# Reshaping an antibody Fv against an XRE family regulator

The target was an XRE family transcriptional regulator from Alphaproteobacteria, or possibly a single domain of it. The site consisted of a short loop and the helical surfaces around it, and the binder was an antibody Fv. Every structure and binding outcome described here was predicted by computer, and none was measured.

Target sequence: MIPSQCIAARELLRLSQEQLADMADLSISTIDDFEQGRPVPDCLVATIQVALEAAGVEFIPESGGRPGVHLMKHR

Starting design: VH: EVQLQQSGAELVRPGSSVKISCKGSGYTSTSYTINWVKQRPGQGLEWIGQIDIAKGYANYNGKFKGKATLTADKSSSTAYMQLSSLTSEDSAVYFCASLDVGLGRGLGFWGQGTSVTVSS VL: DIVLTQSPASLTVSLGQRATISCRASESLLDGNVINLHWYQQKPGQPPKLLIYRASNLASGIPARFSGSGSRTDFTLTINPVEADDVATYYCQQTKNDIKTFGGGTKLEIK

Here is the predicted structure of the unmutated complex.
Amino acid sequence: MIPSQCIAARELLRLSQEQLADMADLSISTIDDFEQGRPVPDCLVATIQVALEAAGVEFIPESGGRPGVHLMKHR
Amino acid sequence: EVQLQQSGAELVRPGSSVKISCKGSGYTSTSYTINWVKQRPGQGLEWIGQIDIAKGYANYNGKFKGKATLTADKSSSTAYMQLSSLTSEDSAVYFCASLDVGLGRGLGFWGQGTSVTVSS
Amino acid sequence: DIVLTQSPASLTVSLGQRATISCRASESLLDGNVINLHWYQQKPGQPPKLLIYRASNLASGIPARFSGSGSRTDFTLTINPVEADDVATYYCQQTKNDIKTFGGGTKLEIK
């Protein structure tokens, strides 16, 4: 997951940085640091991604293609 | 309602290891975070670390790196904490806890605690 | 790590009186637009119980005689009036950082 994907995922889910921080059990500053391109430990980035995936976001892999995000279908 | 059920009390010898569990139920999300907290007899609370239940990514208080190892099993909704190289300083009650989401990362749900006693 | 200093370490009050507990942080607990300071009650032999979140908000099911106030570094938990059921140790906790810390606790006793 890259910063632009995190921002797009929050917008798809209609979440503030504060709401995402609560969901991921991380500080608001960690979410903002990552989205601004500042260094964040890989394990914390992974924690943010897990929270977004649990909320119904699918990340399109960065390798060889166009990184992106979309909502998973709901039943 | 969210509930956290911890494994039973442990009486162990110095230098050994112990693994305690925390089983969650009542969650609406497919992922949540389990926090671990230490309390020695008559002492305050110390945060050990946290782990996400879905993928097992852990974040530790530096004081407990090398002492505590957090793992998780998503299929059983169970978090584990292993304590290694036990000494009398590790004798404590250990709590698992999780957020009540939307309450500013306040720990709204707590297990009953697991007593670990390290005795010669 | 953010250090939380609670005062007093112990407090004895009469039933029906006001109890005031202080928590001081080593740095501002402002993160974005919120103050991430929480209060817990712990009775002997029980897990901690969340009382107040984000300095001043009552958790679900907590009586209105509990209240919290403060800003940035200086915080107060108030119990008014004190009832017999309030005999416990009270902890503040910060979640401004990814590493969480607790205050040292304040033991409340009834005369």

Residues are numbered sequentially along each chain, without an antibody numbering scheme. In the starting model, heavy Thr33, Asn35, Gln50, Leu99 and Arg105 and light Lys100 surrounded Asp25 in the target's loop. The light chain also reached target Glu18, Asp22 and Leu26 through Thr30, while heavy CDR2 lay against target Leu44, Ala46 and Val50. Each round was built on the best design so far, the working design, and compared with it.

## Round 1: heavy valine 101 to proline

Heavy Val101, in CDR3, had no stable contact with the target. With proline there, predicted binding improved, and the substitution entered the working design.

The proline made no stable contact either, and heavy Arg105 stopped packing against target Asp25, so the contacts did not explain the gain. Proline restricts the backbone and may have steadied the loop.

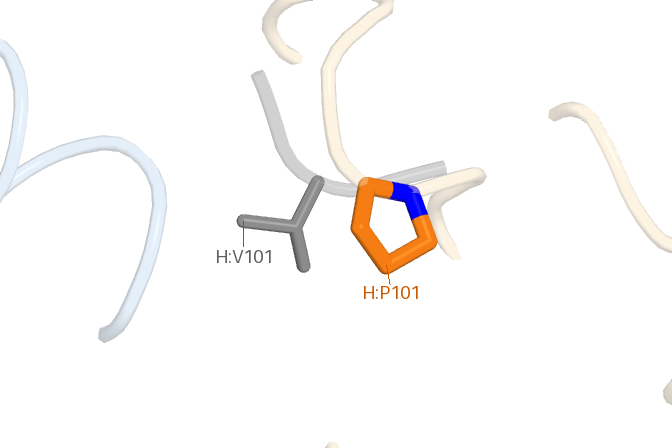
Heavy valine 101 to proline, with the old side chain gray and the new one orange; target residues, blue in these close-ups, are too distant to appear here. These views use one predicted model apiece and draw its polar contacts as dashes; a bond that most other predictions lack is treated as absent in the text.

## Round 2: heavy alanine 54 to phenylalanine, heavy arginine 105 to valine, light arginine 54 to threonine

Heavy Ala54 only grazed target Val50. Heavy Arg105 formed a salt bridge with target Asp25, hydrogen-bonded to the backbone of Asp25 and Leu26, and packed against Asp22 and Leu26. Light Arg54 formed salt bridges with target Glu18 and Asp22. The computed verdict on the three substitutions was much worse binding, and they were discarded.

The variant could not be placed reliably on the target. Removing two positive charges from opposite an acidic surface was a likely cause, though the substitutions could not be judged separately.

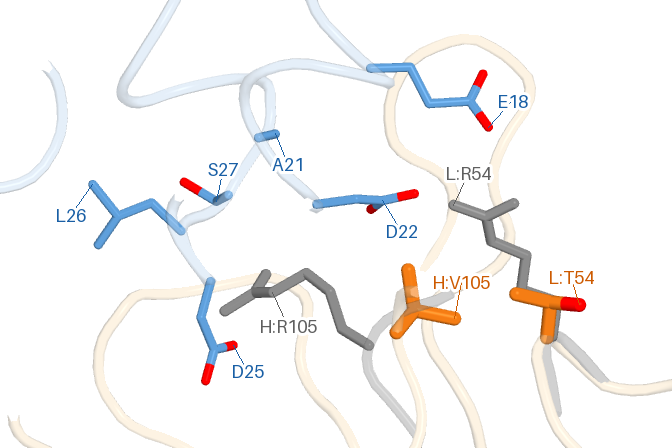
Heavy arginine 105 to valine and light arginine 54 to threonine, overlaid on the earlier pose near target Glu18, Asp22, Asp25 and Leu26.

## Round 3: heavy leucine 99 to valine, heavy glycine 104 to serine, light aspartate 98 to arginine

Heavy Leu99 packed against target Asp25, and heavy Gly104 brushed Asp22. Light Asp98 packed against target Leu26 and hydrogen-bonded to Ser27 and Thr30. Together, the substitutions were expected to leave the binder holding the target far less tightly, and none was kept.

Again, no trustworthy binding pose emerged. Aspartate accepts hydrogen bonds from hydroxyls and backbone amides, which the bulkier, positive arginine cannot do. That was a plausible cause, but either heavy-chain change could have contributed.

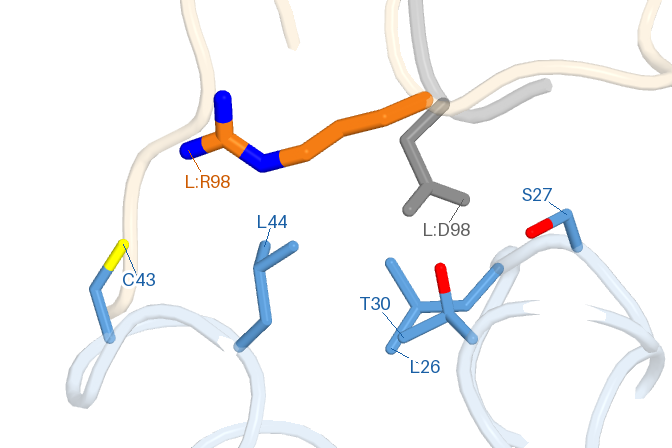
Light aspartate 98 to arginine, overlaid on the earlier pose near target Leu26, Ser27 and Thr30.

## Round 4: heavy aspartate 52 to glutamine

Heavy Asp52, in CDR2, scarcely reached target Val50. Modelled binding improved with glutamine, which was carried forward.

The new side chain packed against Val50. Glutamine is one methylene longer than aspartate, and that reach probably let it lie against the nonpolar valine.

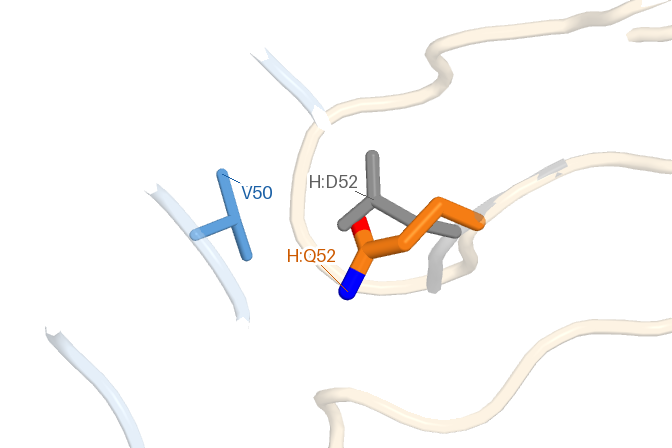
Heavy aspartate 52 to glutamine beside target Val50.

## Round 5: heavy tyrosine 57, asparagine 59 and leucine 99, each to isoleucine

Heavy Tyr57 rested on target Ala46 and Val50, heavy Asn59 on Leu44, and heavy Leu99 on Asp25. The predicted verdict was improved binding, and all three isoleucines joined the working design.

Heavy Ile57 packed against target Cys43 and Ala46, while heavy Ile59 and Ile99 kept their predecessors' partners. Heavy Arg105 also regained its packing on target Asp25. Aliphatic side chains plausibly suited the nonpolar helix face opposite CDR2, although no single isoleucine could be credited.

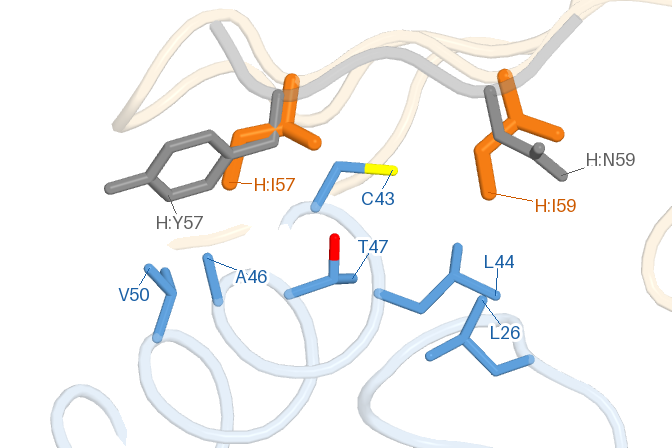
Heavy tyrosine 57 and asparagine 59 to isoleucine, facing target Cys43, Leu44, Ala46 and Val50.

## Round 6: light asparagine 97 to aspartate

Light Asn97, in CDR3, made only glancing contact with target Ser27. Aspartate was predicted to leave the binder attached about as tightly, so the working design stood.

The contact remained marginal. A side chain of similar shape at the rim of the site apparently had little to gain from a charge.

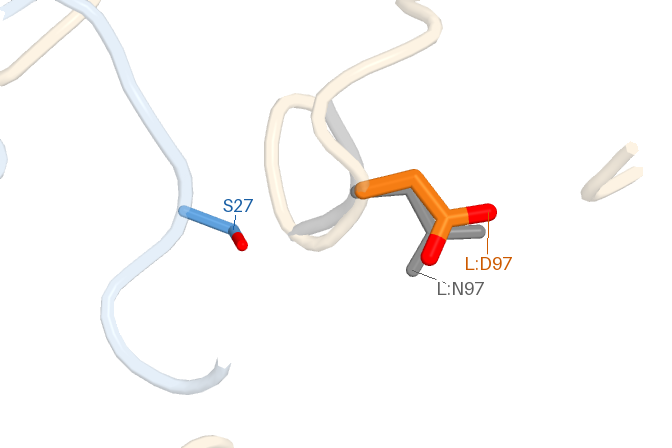
Light asparagine 97 to aspartate beside target Ser27.

## Round 7: heavy lysine 55 to glycine, heavy glycine 108 to histidine, light asparagine 97 to aspartate

Heavy Lys55 packed against target Val50, heavy Gly108 had no lasting target contact, and light Asn97 grazed target Ser27. Computed binding improved with this combination, and all three substitutions were adopted.

Heavy Gly55 only brushed Val50, heavy His108 made no stable contact, and light Asp97 still grazed Ser27. Elsewhere, heavy Gln52 gained packing against target Thr47 and a hydrogen bond to its backbone, while light Arg54 lost its packing on target Glu18. Removing the lysine may have let CDR2 settle closer to the helix. The aspartate had been neutral alone, which pointed toward the heavy-chain changes without distinguishing between them.

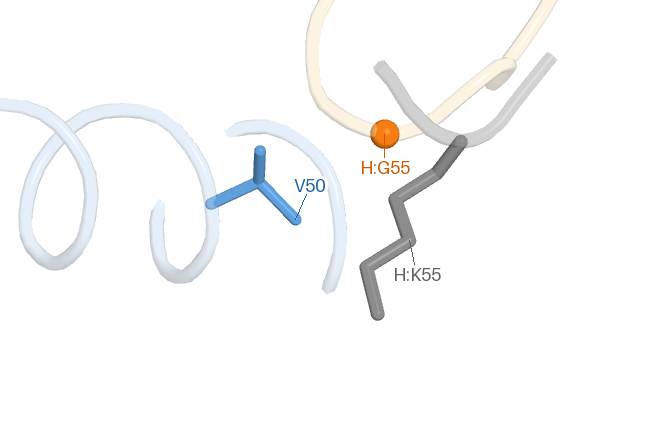
Heavy lysine 55 to glycine beside target Val50.

## Round 8: heavy tyrosine 32 to asparagine

Heavy Tyr32, in CDR1, did not steadily touch the target. The modelled verdict on asparagine was essentially unchanged binding, and it was not retained.

Asparagine made no stable contact either, suggesting that the interface did not depend on the aromatic ring.

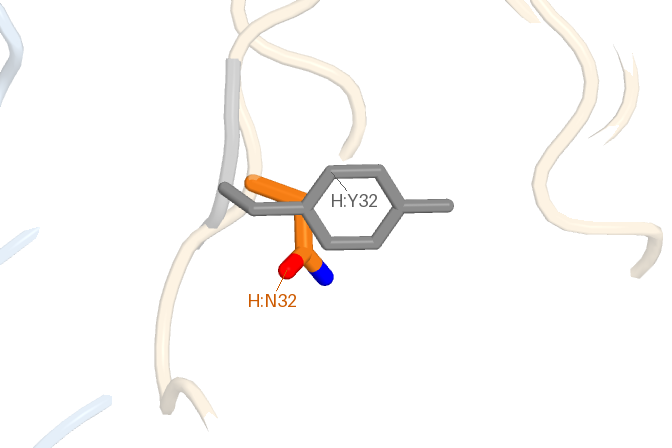
Heavy tyrosine 32 to asparagine, with no target residue close enough to draw.

## Round 9: heavy isoleucine 53 to valine

Heavy Ile53, in CDR2, had no persistent target partner. Valine was expected to leave the grip on the target much as it was, and the isoleucine stayed.

Valine also found no partner. It retains isoleucine's branched, nonpolar character, so it probably filled the same role within the loop.

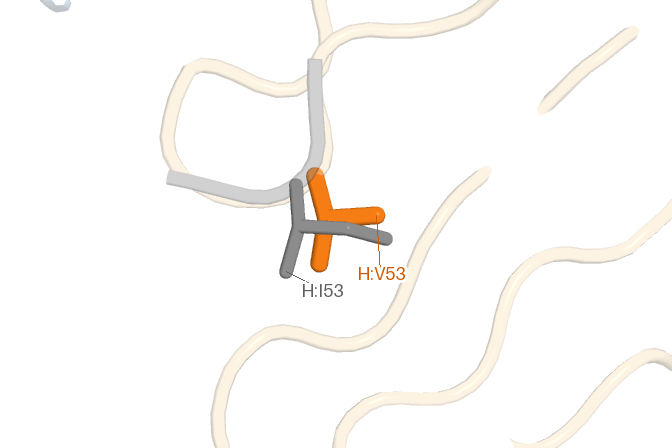
Heavy isoleucine 53 to valine, with no target residue near enough to show.

## Round 10: heavy serine 29 to tyrosine

Heavy Ser29, in CDR1, made no stable contact with the target. Predicted binding held with tyrosine, and the working design was left alone.

The tyrosine reached target Met23 and packed against it. Aromatic rings often pair well with methionine, but this peripheral contact may have repaid only the cost of fixing a large side chain in place.

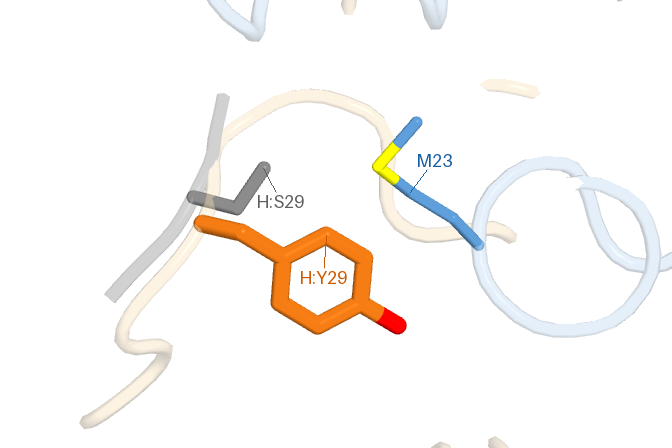
Heavy serine 29 to tyrosine beside target Met23.

## Round 11: heavy serine 31 to alanine

Heavy Ser31 packed against target Ala51. The computed verdict on alanine was steady binding, and the serine was kept.

Alanine lightly touched target Met23, Ala51 and Ala54. The hydroxyl seemed dispensable, with either small side chain fitting this nonpolar spot.

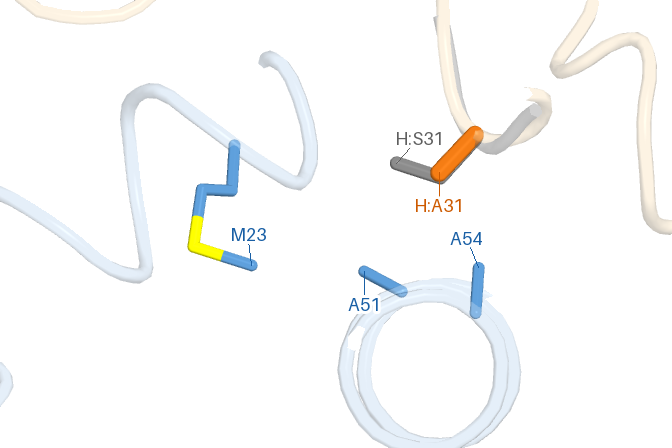
Heavy serine 31 to alanine near target Met23, Ala51 and Ala54.

## Round 12: heavy serine 29 to tyrosine, serine 31 to alanine and aspartate 100 to asparagine

Of these heavy-chain residues, only Ser31 had a steady target partner, Ala51. The trio was predicted to leave the binder about as tightly bound, and was set aside.

Heavy Tyr29 now packed against target Met23, Ala51 and Ala54 and hydrogen-bonded to the Ala51 backbone. Heavy Ala31 skimmed the same patch and Val50, and heavy Asn100 made no stable contact. The contacts did not explain why a richer interface brought no predicted gain.

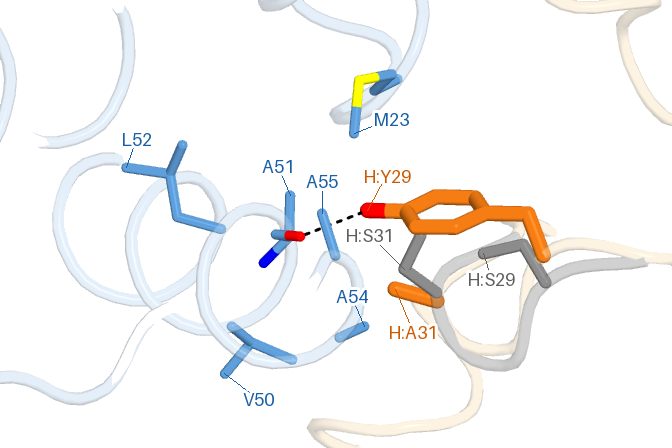
Heavy serine 29 to tyrosine and serine 31 to alanine near target Met23, Val50, Ala51 and Ala54.

## Round 13: heavy serine 31 to alanine, heavy tyrosine 32 to asparagine, light asparagine 33 to aspartate

Heavy Ser31 lay against target Ala51, whereas heavy Tyr32 and light Asn33 had no lasting target contacts. Modelled binding held, and the substitutions were not carried forward.

Heavy Ala31 again grazed target Met23, Ala51 and Ala54, and the other two residues remained without partners. Both heavy-chain changes had been neutral alone, and combining them with another peripheral change apparently added nothing.

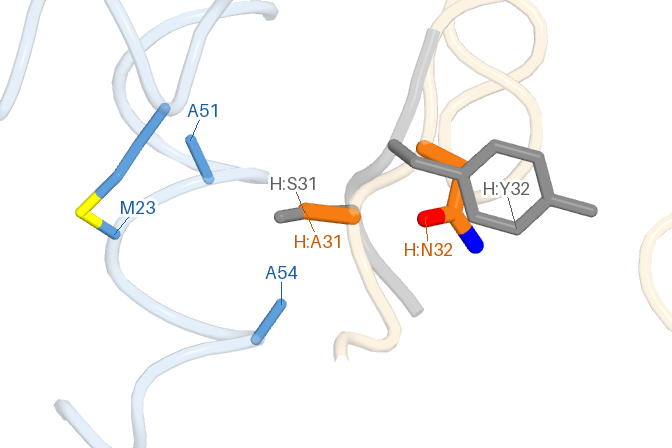
Heavy serine 31 to alanine and tyrosine 32 to asparagine near target Met23, Ala51 and Ala54.

## Round 14: heavy arginine 105 to tyrosine

Heavy Arg105 packed against target Asp25 and Leu26, hydrogen-bonded to their backbone, and formed a salt bridge with Asp25. The predicted verdict on tyrosine was far weaker binding, so the arginine remained.

Tyrosine merely brushed target Asp22, and heavy Ile99 lost its packing on Asp25. Light Asp31, Arg54 and Asp98 gained contacts with target Ile28, Glu18 and Leu26, respectively, but these did not compensate. This lone substitution suggested that the loop needed arginine's combination of positive charge and hydrogen-bond donors, which the valine of round 2 also lacked.

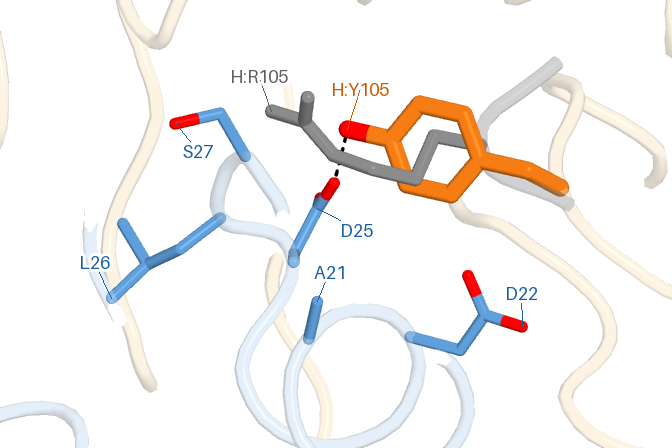
Heavy arginine 105 to tyrosine near target Asp22, Asp25 and Leu26.

## Round 15: heavy threonine 30 to glutamine, serine 31 to leucine and glycine 55 to tryptophan

Heavy Thr30 grazed target Ala54, heavy Ser31 packed against Ala51, and heavy Gly55 just reached Val50. These substitutions were expected to leave the binder holding the target less tightly, and they were dropped.

Heavy Leu31 packed against target Val50, Ala51 and Ala54, and heavy Trp55 against Val50, while heavy Gln30 had no stable contact. Heavy Gln52 lost both its packing and its hydrogen bond with target Thr47. The added bulk may have propped CDR2 away from the helix, consistent with round 7, though no one substitution could be blamed.

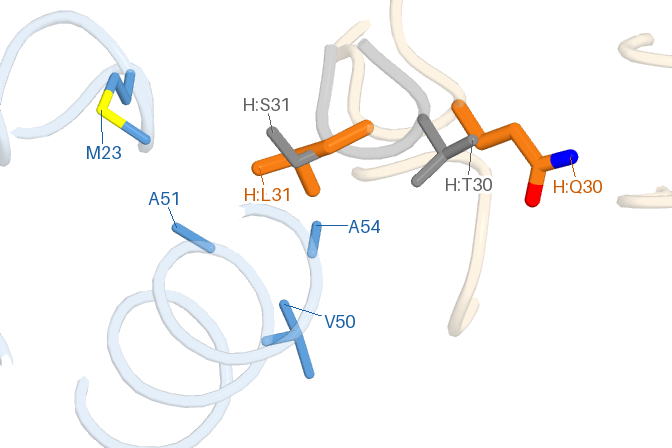
Heavy serine 31 to leucine and threonine 30 to glutamine near target Met23, Val50, Ala51 and Ala54.

## Round 16: heavy glutamine 52 to glutamate

Heavy Gln52 packed against target Thr47 and Val50 and hydrogen-bonded to the Thr47 backbone. Computed binding held with glutamate, and the working design kept its glutamine.

Glutamate preserved the packing but lost the hydrogen bond. Taken with round 4, this suggested that length mattered more here than charge or that bond, whose loss alone therefore seemed unlikely to explain round 15.

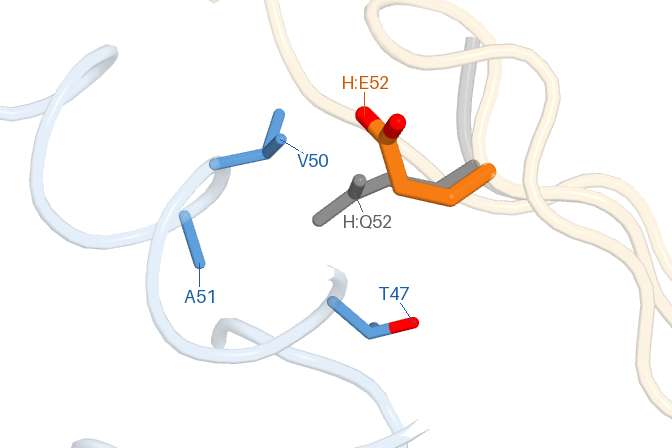
Heavy glutamine 52 to glutamate near target Thr47, Val50 and Ala51.

## The resulting design

The best design overall was the one reached in round 7. It carried heavy Gln52, Gly55, Ile57, Ile59, Ile99, Pro101 and His108, together with light Asp97. It was predicted to bind far better than the starting design, with a confidently modelled interface.

Final design: VH: EVQLQQSGAELVRPGSSVKISCKGSGYTSTSYTINWVKQRPGQGLEWIGQIQIAGGIAIYNGKFKGKATLTADKSSSTAYMQLSSLTSEDSAVYFCASIDPGLGRGLHFWGQGTSVTVSS VL: DIVLTQSPASLTVSLGQRATISCRASESLLDGNVINLHWYQQKPGQPPKLLIYRASNLASGIPARFSGSGSRTDFTLTINPVEADDVATYYCQQTKDDIKTFGGGTKLEIK

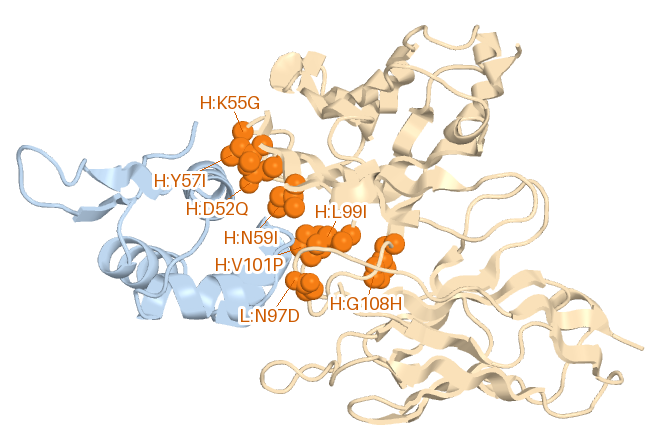
The whole final complex, with the target pale blue, the binder pale orange and the side chains that differ from the start shown as orange spheres.

## What this target wants from a binder

The predictions favored a polar, positively charged pocket around target Asp25. Heavy Arg105 was its best-supported member, joined by a salt bridge from light Lys100, hydrogen bonds from heavy Asn35 and Gln50, and packing from heavy Thr33 and Ile99. Light Arg54 paired with target Glu18 and Asp22, light Asp31 and Asp98 hydrogen-bonded to target Ser27, Ser29 and Thr30, and light Val34 packed against target Glu18 and Ile28. These supporting residues were never changed alone, so their individual importance remained uncertain.

Along the helix from target Cys43 to Ala54, the models favored a close fit with modest side chains: isoleucines at heavy 57 and 59, glutamine or glutamate at heavy 52, and small residues at heavy 31 and 55. They argued against replacing heavy Arg105 and, less directly, against removing light Arg54, reversing the charge of light Asp98 or crowding the helix with bulky groups. Extra contacts at the rim, such as those from a tyrosine at heavy 29, brought no predicted benefit.